The target was large ribosomal subunit protein uL24 from Omnitrophica bacterium.

Target sequence: MLRIRKNDQVMVMAGKNKGKTGKIVRVLPKAGKAVVENINVMKKAVKKSDTYPQGGYVELEKPLSLSNLMLVDKKLNQPTRFTVKVLEDGGKIRIAKKSGETL

Starting minibinder: GPLSDEELMRRIKEVIDNDDMSDKEMAKEMLSYLKQMPSAKGTMLLIALAEQFIDDGEYEEGYAVLNKVYEKLQ

A model of the two together, with the target as the first chain:
């Protein structure tokens, strides 16, 4: 199980996007990166090709390093570290260290 | 004969779930499957972008775009 998952609210802790928050739309585990909604958005030119003869432009979120992301504690509205608690049924939950809230 | 959209989507999911595949292998296989899908016509700009990334050796970026396409088609 990944520590940071799709749909998690995260904050960017470094780089030009530092301080921005957003929802994880995709995790790229092998690359150690994630795509965060509306963060690190770049316009990319698509050249004319047999696949798409017209060409064009696309805005897309460029992946960010997982090491630069932290979960946001929704109660405190700030980045947080967390612990994993194993429930009696074998389920796992993430507990924010400062607030004790489930993430 | 040509593969159905259902079979192609199943094969794409198998690629996504395969922990032993490299980003290069994943990107190339997903691209091949998505290009075969009639239902992917509305996403051909994104598919072309992914193809462009893959041709430039940027497999991580190509794979990320193809995953976006896959999510749109579900």
């Amino acid at each position: 199980m990944l520590r940071i998952r799709k749909n998690d609210q995260v904050m960017v802790m470094a780089g030009k996007n530092k301080g921005k928050t957003g929802k994880i739309v995709r995790v790229l585990p092998k690359a150690g990166k994630a795509v965060v909604e509306n963060i690190n958005v770049m316009k990319k030119a698509v050249k004319k090709s047999d696949t798409y003869p017209q060409g064009g432009y696309v805005e897309l979120e460029k992946p960010l390093s997982l090491s630069n992301l932290m979960l946001v504690d929704k109660k405190l509205n700030q980045p947080t570290r967390f612990t994993v608690k194993v429930l009696e049924d074998g389920g796992k939950i993430r507990i924010a260290k400062k607030s004790g809230e489930t993430l | 004969g040509p593969l159905s959209d259902e079979e192609l989507m199943r094969r794409i999911k198998e690629v996504i779930d395969n922990d032993d595949m490299s980003d290069k292998e994943m990107a190339k296989e997903m691209l091949s499957y998505l290009k075969q899908m009639p239902s992917a016509k509305g996403t051909m700009l994104l598919i072309a972008l992914a193809e462009q990334f893959i041709d430039d050796g940027e497999y991580e970026e190509g794979y990320a775009v193809l995953n976006k396409v896959y999510e749109k088609l579900q």

All structures and changes in binding described here were predicted, not measured.

## Step 1: F53M and E60Q

The binder's Phe53, in helix 3, packed against target Lys44. Its Glu60, in helix 4, touched target Ala31 and formed a salt bridge with target Lys33. With both mutations in place, predicted binding stayed about level, and the starting design remained the template. Met53 only grazed Lys44 and Gln60 kept just Ala31, suggesting that the lost contacts mattered little.

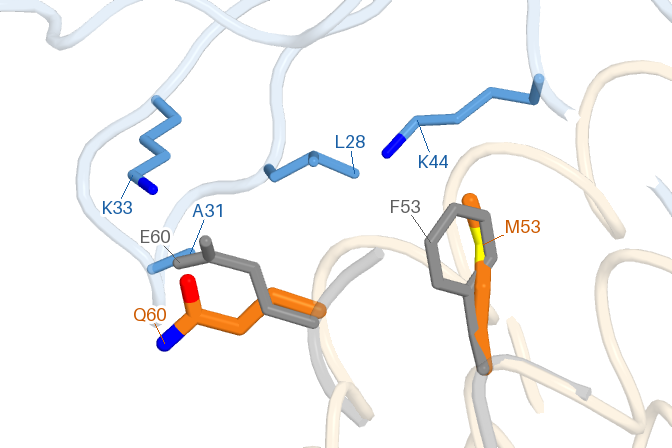
E60Q and F53M near target Leu28, Ala31, Lys33 and Lys44, with old side chains gray, new ones orange and target residues blue. Each close-up shows one of several predicted models, with close polar atoms joined by dashes; some don't hold up in repeat predictions, and the text doesn't count them.

## Step 2: L49I and Q52I

In helix 3, Leu49 lay against target Lys44, Val46 and Val58, while Gln52 hydrogen-bonded to the target backbone at Ala45 and Lys47. In this variant, the modelled association was far weaker than in the template, which was kept. No reliable pose emerged. Isoleucine branches close to the backbone and has no polar side-chain group, so either site may have suffered.

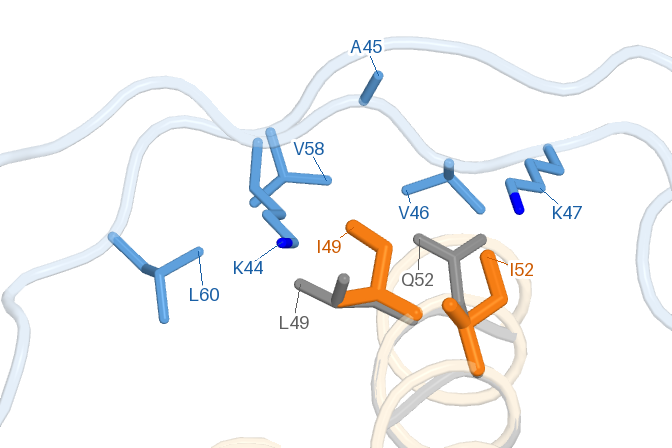
L49I and Q52I overlaid on the earlier pose, near target Lys44, Ala45, Val46, Lys47 and Val58.

## Step 3: D19W and L45Q

Loop residue Asp19 made a backbone hydrogen bond to target Lys30, and Leu45 in helix 3 packed against target Val46, Tyr52 and Val58. The computed result was a large loss in binding, and both mutations were dropped. Trp19 found no stable contact. Gln45 hydrogen-bonded to the backbone of target Tyr57 but left Val46, possibly a poor trade on a hydrophobic patch.

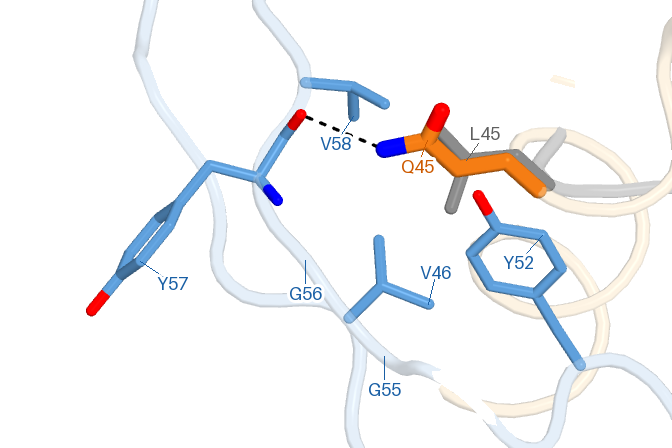
L45Q among target Val46, Tyr52, Tyr57 and Val58.

## Step 4: F53Y and E71K

Phe53 rested on target Lys44, and Glu71 in helix 4 formed a salt bridge with target Lys6. The prediction flagged little change in affinity, so the template stood. Tyr53 preserved the packing, whereas Lys71 put a positive charge beside Lys6. A new bridge from binder Asp23 to target Lys30 may have compensated.

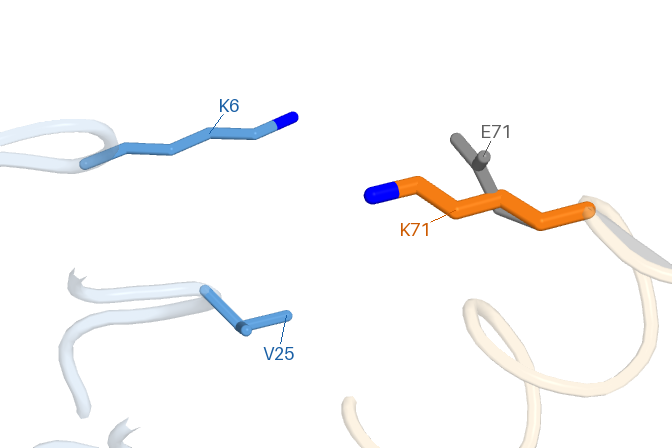
E71K near target Lys6 and Val25, with the old binder overlaid on the new pose.

## Step 5: L49R and Q52M

Leu49 covered target Lys44, Val46 and Val58, and Gln52 held the nearby target backbone. Versus the template, the variant was predicted to bind far worse and was discarded. Its placement was uncertain. Arginine plausibly brought unwelcome charge to the valines and lysine, while methionine could not replace glutamine's hydrogen bonds.

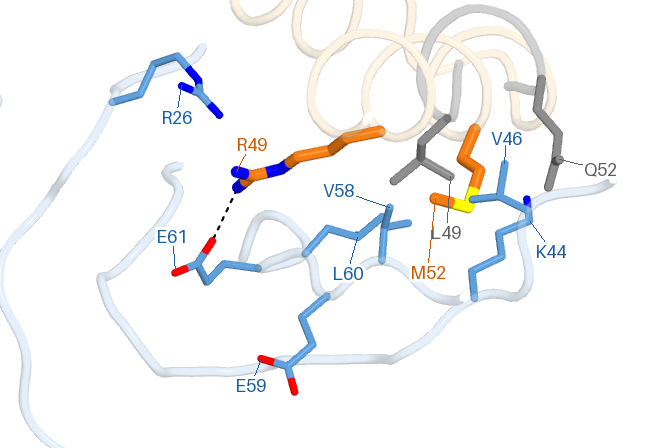
L49R and Q52M near target Lys44, Val46, Val58 and Leu60.

## Step 6: P38K and N67D

Pro38, in a binder loop, had no steady target contact, while Asn67 in helix 4 leaned on target Arg26. The variant outperformed the template in predicted binding and replaced it. Lys38 also made no lasting contact, but Asp67 added a salt bridge to Arg26. That pairing was the likelier cause, although neither mutation was tested alone.

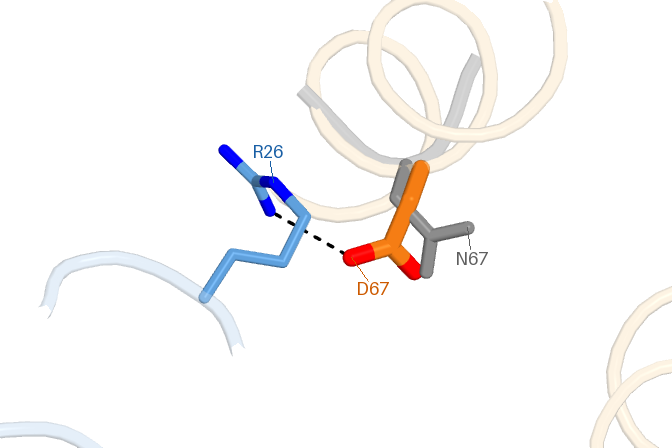
N67D beside target Arg26.

## Step 7: L45F and A64S

Leu45 sat against target Val46, Tyr52 and Val58, while Ala64 in helix 4 brushed target Arg26, Leu28, Val35 and Pro63. With these mutations in place, predicted binding fell sharply, and neither was kept. Ser64 made a backbone hydrogen bond with Arg26 and packed on Leu28. However, Phe45 lost steady contact, and binder Met44 and Leu46 lost their packing, suggesting that the ring fitted poorly.

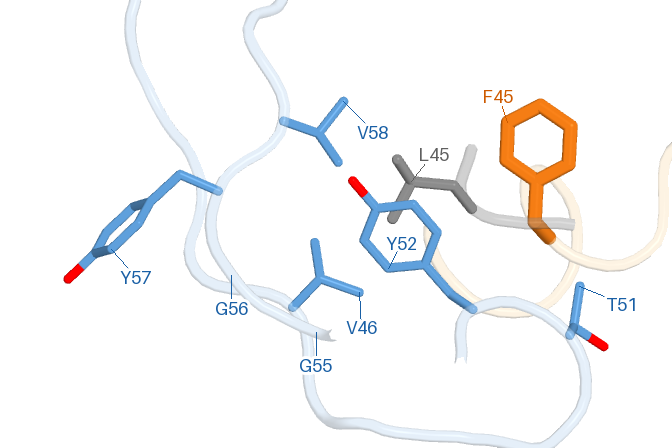
L45F near target Val46, Tyr52 and Val58.

## Step 8: D23F

Asp23, in helix 2, barely reached target Lys30 and Ala31. In the D23F variant, modelled binding was stronger, making it the new template. Phe23 packed against both residues. The ring probably helped by covering alanine's methyl group and lysine's hydrocarbon stem, a reminder that lysine offers more than a charge.

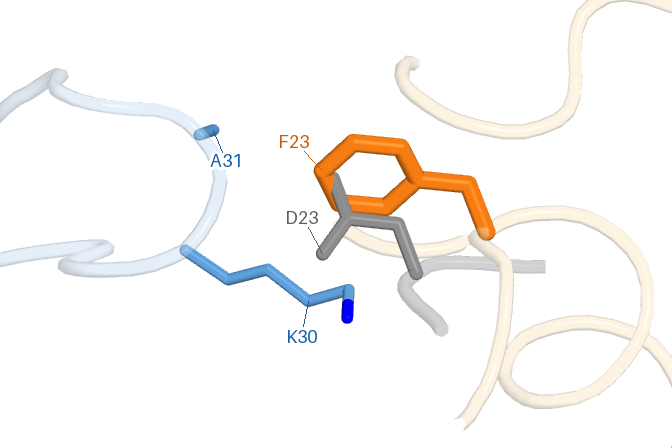
D23F beside target Lys30 and Ala31.

## Step 9: L45F and L46M

Leu45 contacted target Val46, Tyr52 and Val58, and its neighbour Leu46 shared Val58. The computed result was a large loss in binding relative to the template, which stayed. No dependable pose was found. Phe45 was again the suspect, though the more flexible Met46 could have contributed.

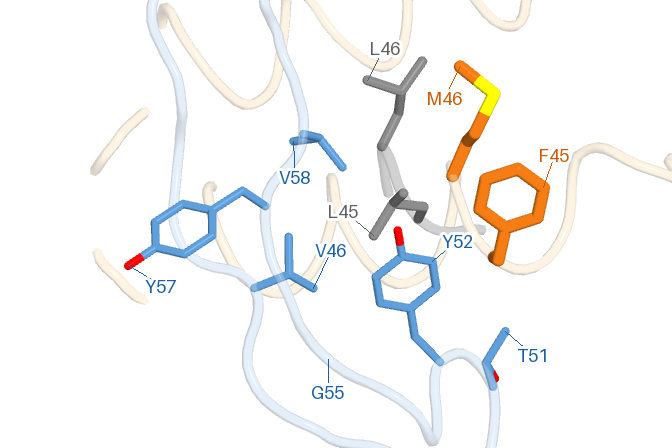
L45F and L46M near target Val46, Tyr52 and Val58.

## Step 10: Y63F and E71K

In helix 4, Tyr63 skimmed target Leu28, while Glu71 bridged to target Lys6 and rested on target Arg26. The prediction flagged a large affinity loss, and the pair was dropped. Phe63 packed on Arg26 and Leu28, Lys71 faced the like charge of Lys6, and binder Phe23 and Met26 left target Lys30. Repulsion may have contributed, but E71K had been tolerated in step 4, so charge alone was an incomplete explanation.

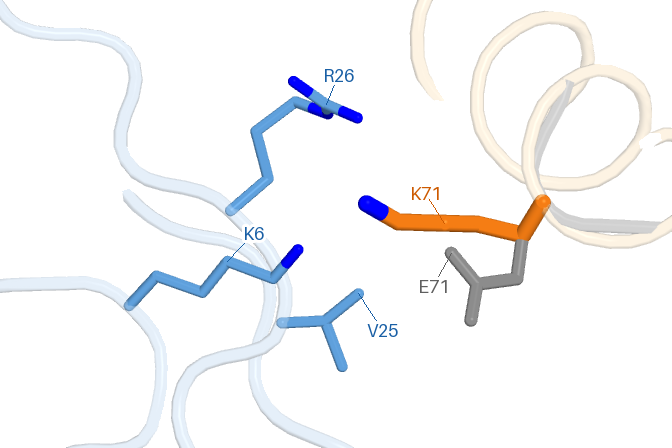
E71K near target Lys6, Val25 and Arg26, with the old binder overlaid on the new pose.

## Step 11: Q52E

Gln52 hydrogen-bonded to the target backbone at Ala45 and Lys47. Versus the template, Q52E was predicted to bind worse and was not retained. Glu52 packed on target Val46 and Lys47 but kept only the Lys47 hydrogen bond. An amide can both donate and accept hydrogen bonds, whereas a carboxylate only accepts, which probably cost the Ala45 link.

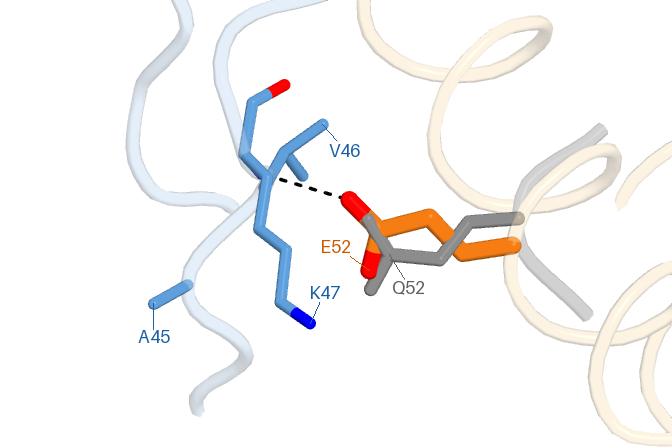
Q52E beside target Ala45, Val46 and Lys47.

## Step 12: A48F and L49M

In helix 3, Ala48 touched target Thr51, and Leu49 met target Lys44, Val46 and Val58. The variant greatly underperformed the template in predicted binding and was set aside. It could not be placed reliably. The ring may have crowded alanine's small space, or methionine may have matched the valines poorly.

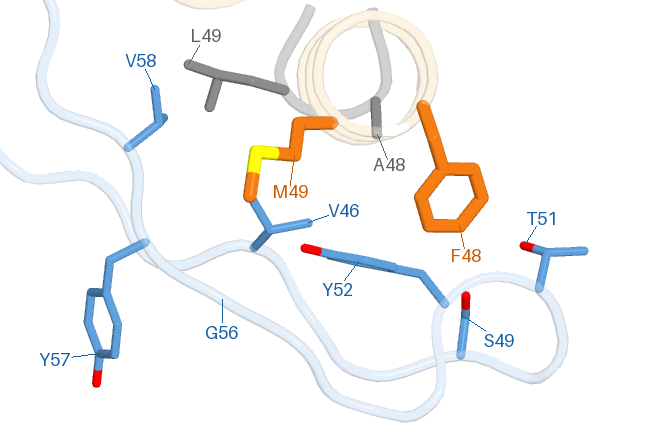
A48F and L49M near target Val46, Thr51, Tyr52 and Val58.

## Step 13: L45F and I47T

Leu45 nestled against target Val46, Tyr52 and Val58, whereas Ile47 in helix 3 scarcely touched target Thr51. With both mutations in place, predicted binding fell steeply, leaving the template unchanged. The pose was unresolved. Phe45 had now fared badly with three different partners, which implicated it without isolating it.

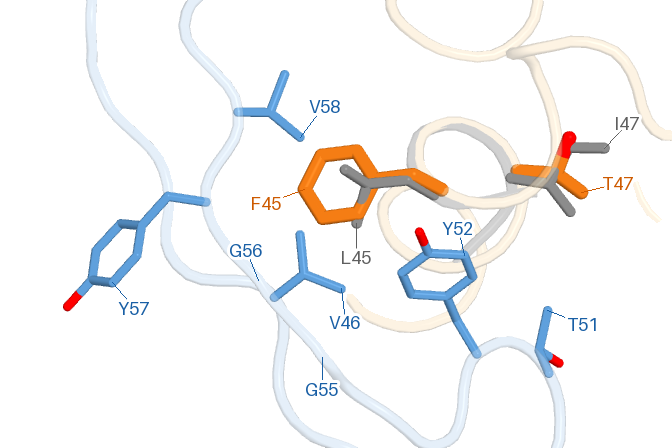
L45F and I47T overlaid on the earlier pose, near target Val46, Thr51, Tyr52 and Val58.

## Step 14: F23L and L49W

Phe23 covered target Lys30 and Ala31, and Leu49 packed against target Lys44, Val46 and Val58. In this variant, modelled binding was far weaker, so the template remained. No trustworthy pose emerged. Tryptophan was perhaps too bulky for leucine's site, and Leu23 may have given up some of the ring's packing.

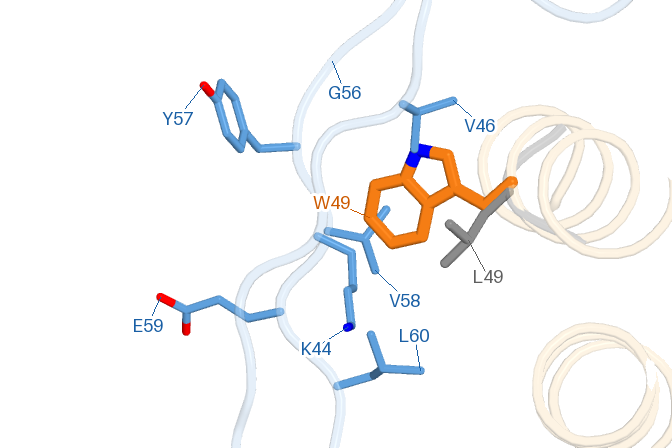
L49W overlaid on the earlier pose, near target Lys44, Val46, Val58 and Leu60.

## Step 15: A48V

Ala48 sat against target Thr51. The computed result for A48V was a large loss in binding, and alanine was retained. Val48 reached target Val46 and Tyr52, but binder Glu51 lost its hydrogen bond to Thr51, and binder Gln52 lost its bond to the target's Ala45 backbone. Two extra methyl groups apparently disturbed a close fit.

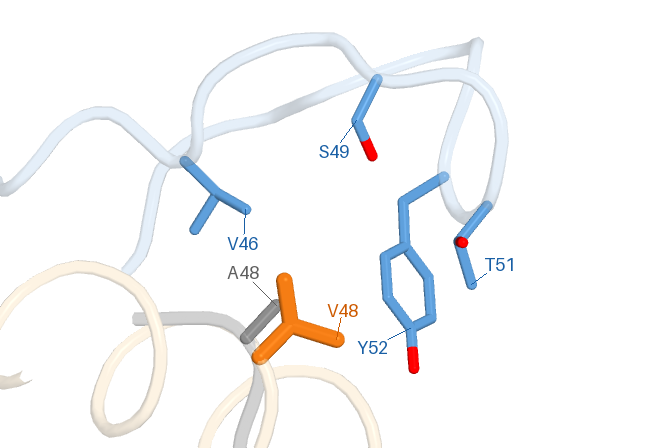
A48V among target Val46, Ser49, Thr51 and Tyr52.

## Step 16: T43L and D67F

Loop residue Thr43 had no stable target contact, while Asp67 bridged to target Arg26 and touched target Leu28. The prediction flagged an affinity gain, and this variant became the template. Leu43 likewise made no steady contact. Phe67 packed on Arg26 and Leu28, and binder Glu71 moved its salt bridge from target Lys6 to Arg26. The arginine thus had both a ring and a charge partner, a plausible benefit, though T43L could have contributed.

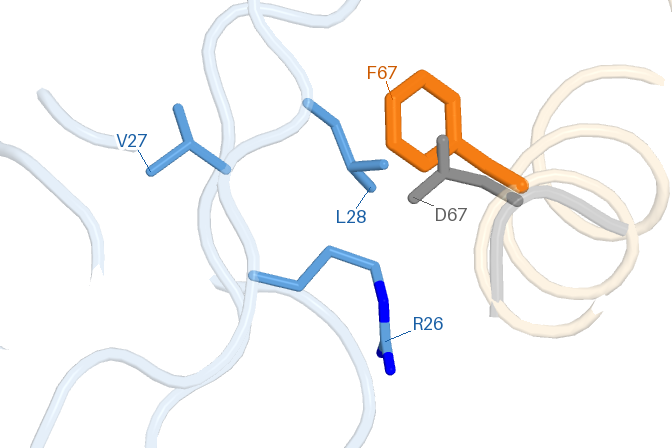
D67F beside target Arg26, Val27 and Leu28.

## What the predictions favored

The best design carried D23F, P38K, T43L and D67F (originally Asn67), and was predicted to bind far better than the start, with a confidently modelled interface.

Final sequence: GPLSDEELMRRIKEVIDNDDMSFKEMAKEMLSYLKQMKSAKGLMLLIALAEQFIDDGEYEEGYAVLFKVYEKLQ

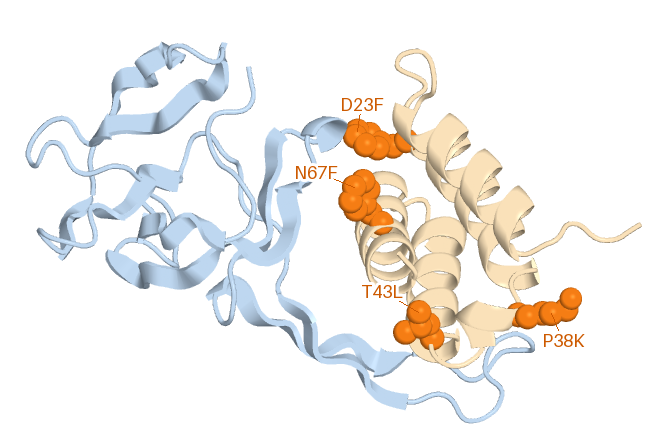
The final complex, with the target pale blue, the binder pale orange and side chains changed from the start as orange spheres.

The predictions favored keeping binder helix 3 closely fitted: leucines at 45 and 49 against target Val46 and Val58, a small alanine at 48 beside target Thr51, and glutamine at 52 for the target backbone. Every variant altering these positions lost predicted binding, although only A48V and Q52E were tested alone. Extra bulk, branching near the backbone and polar replacements for the leucines were best avoided here.

The flanks offered room to improve. The models favored phenylalanine at binder position 23 over target Lys30 and Ala31, and at 67 over target Arg26 and Leu28, with an acidic residue at 71 to pair with the arginine. Binder positions 53 and 60 appeared more tolerant.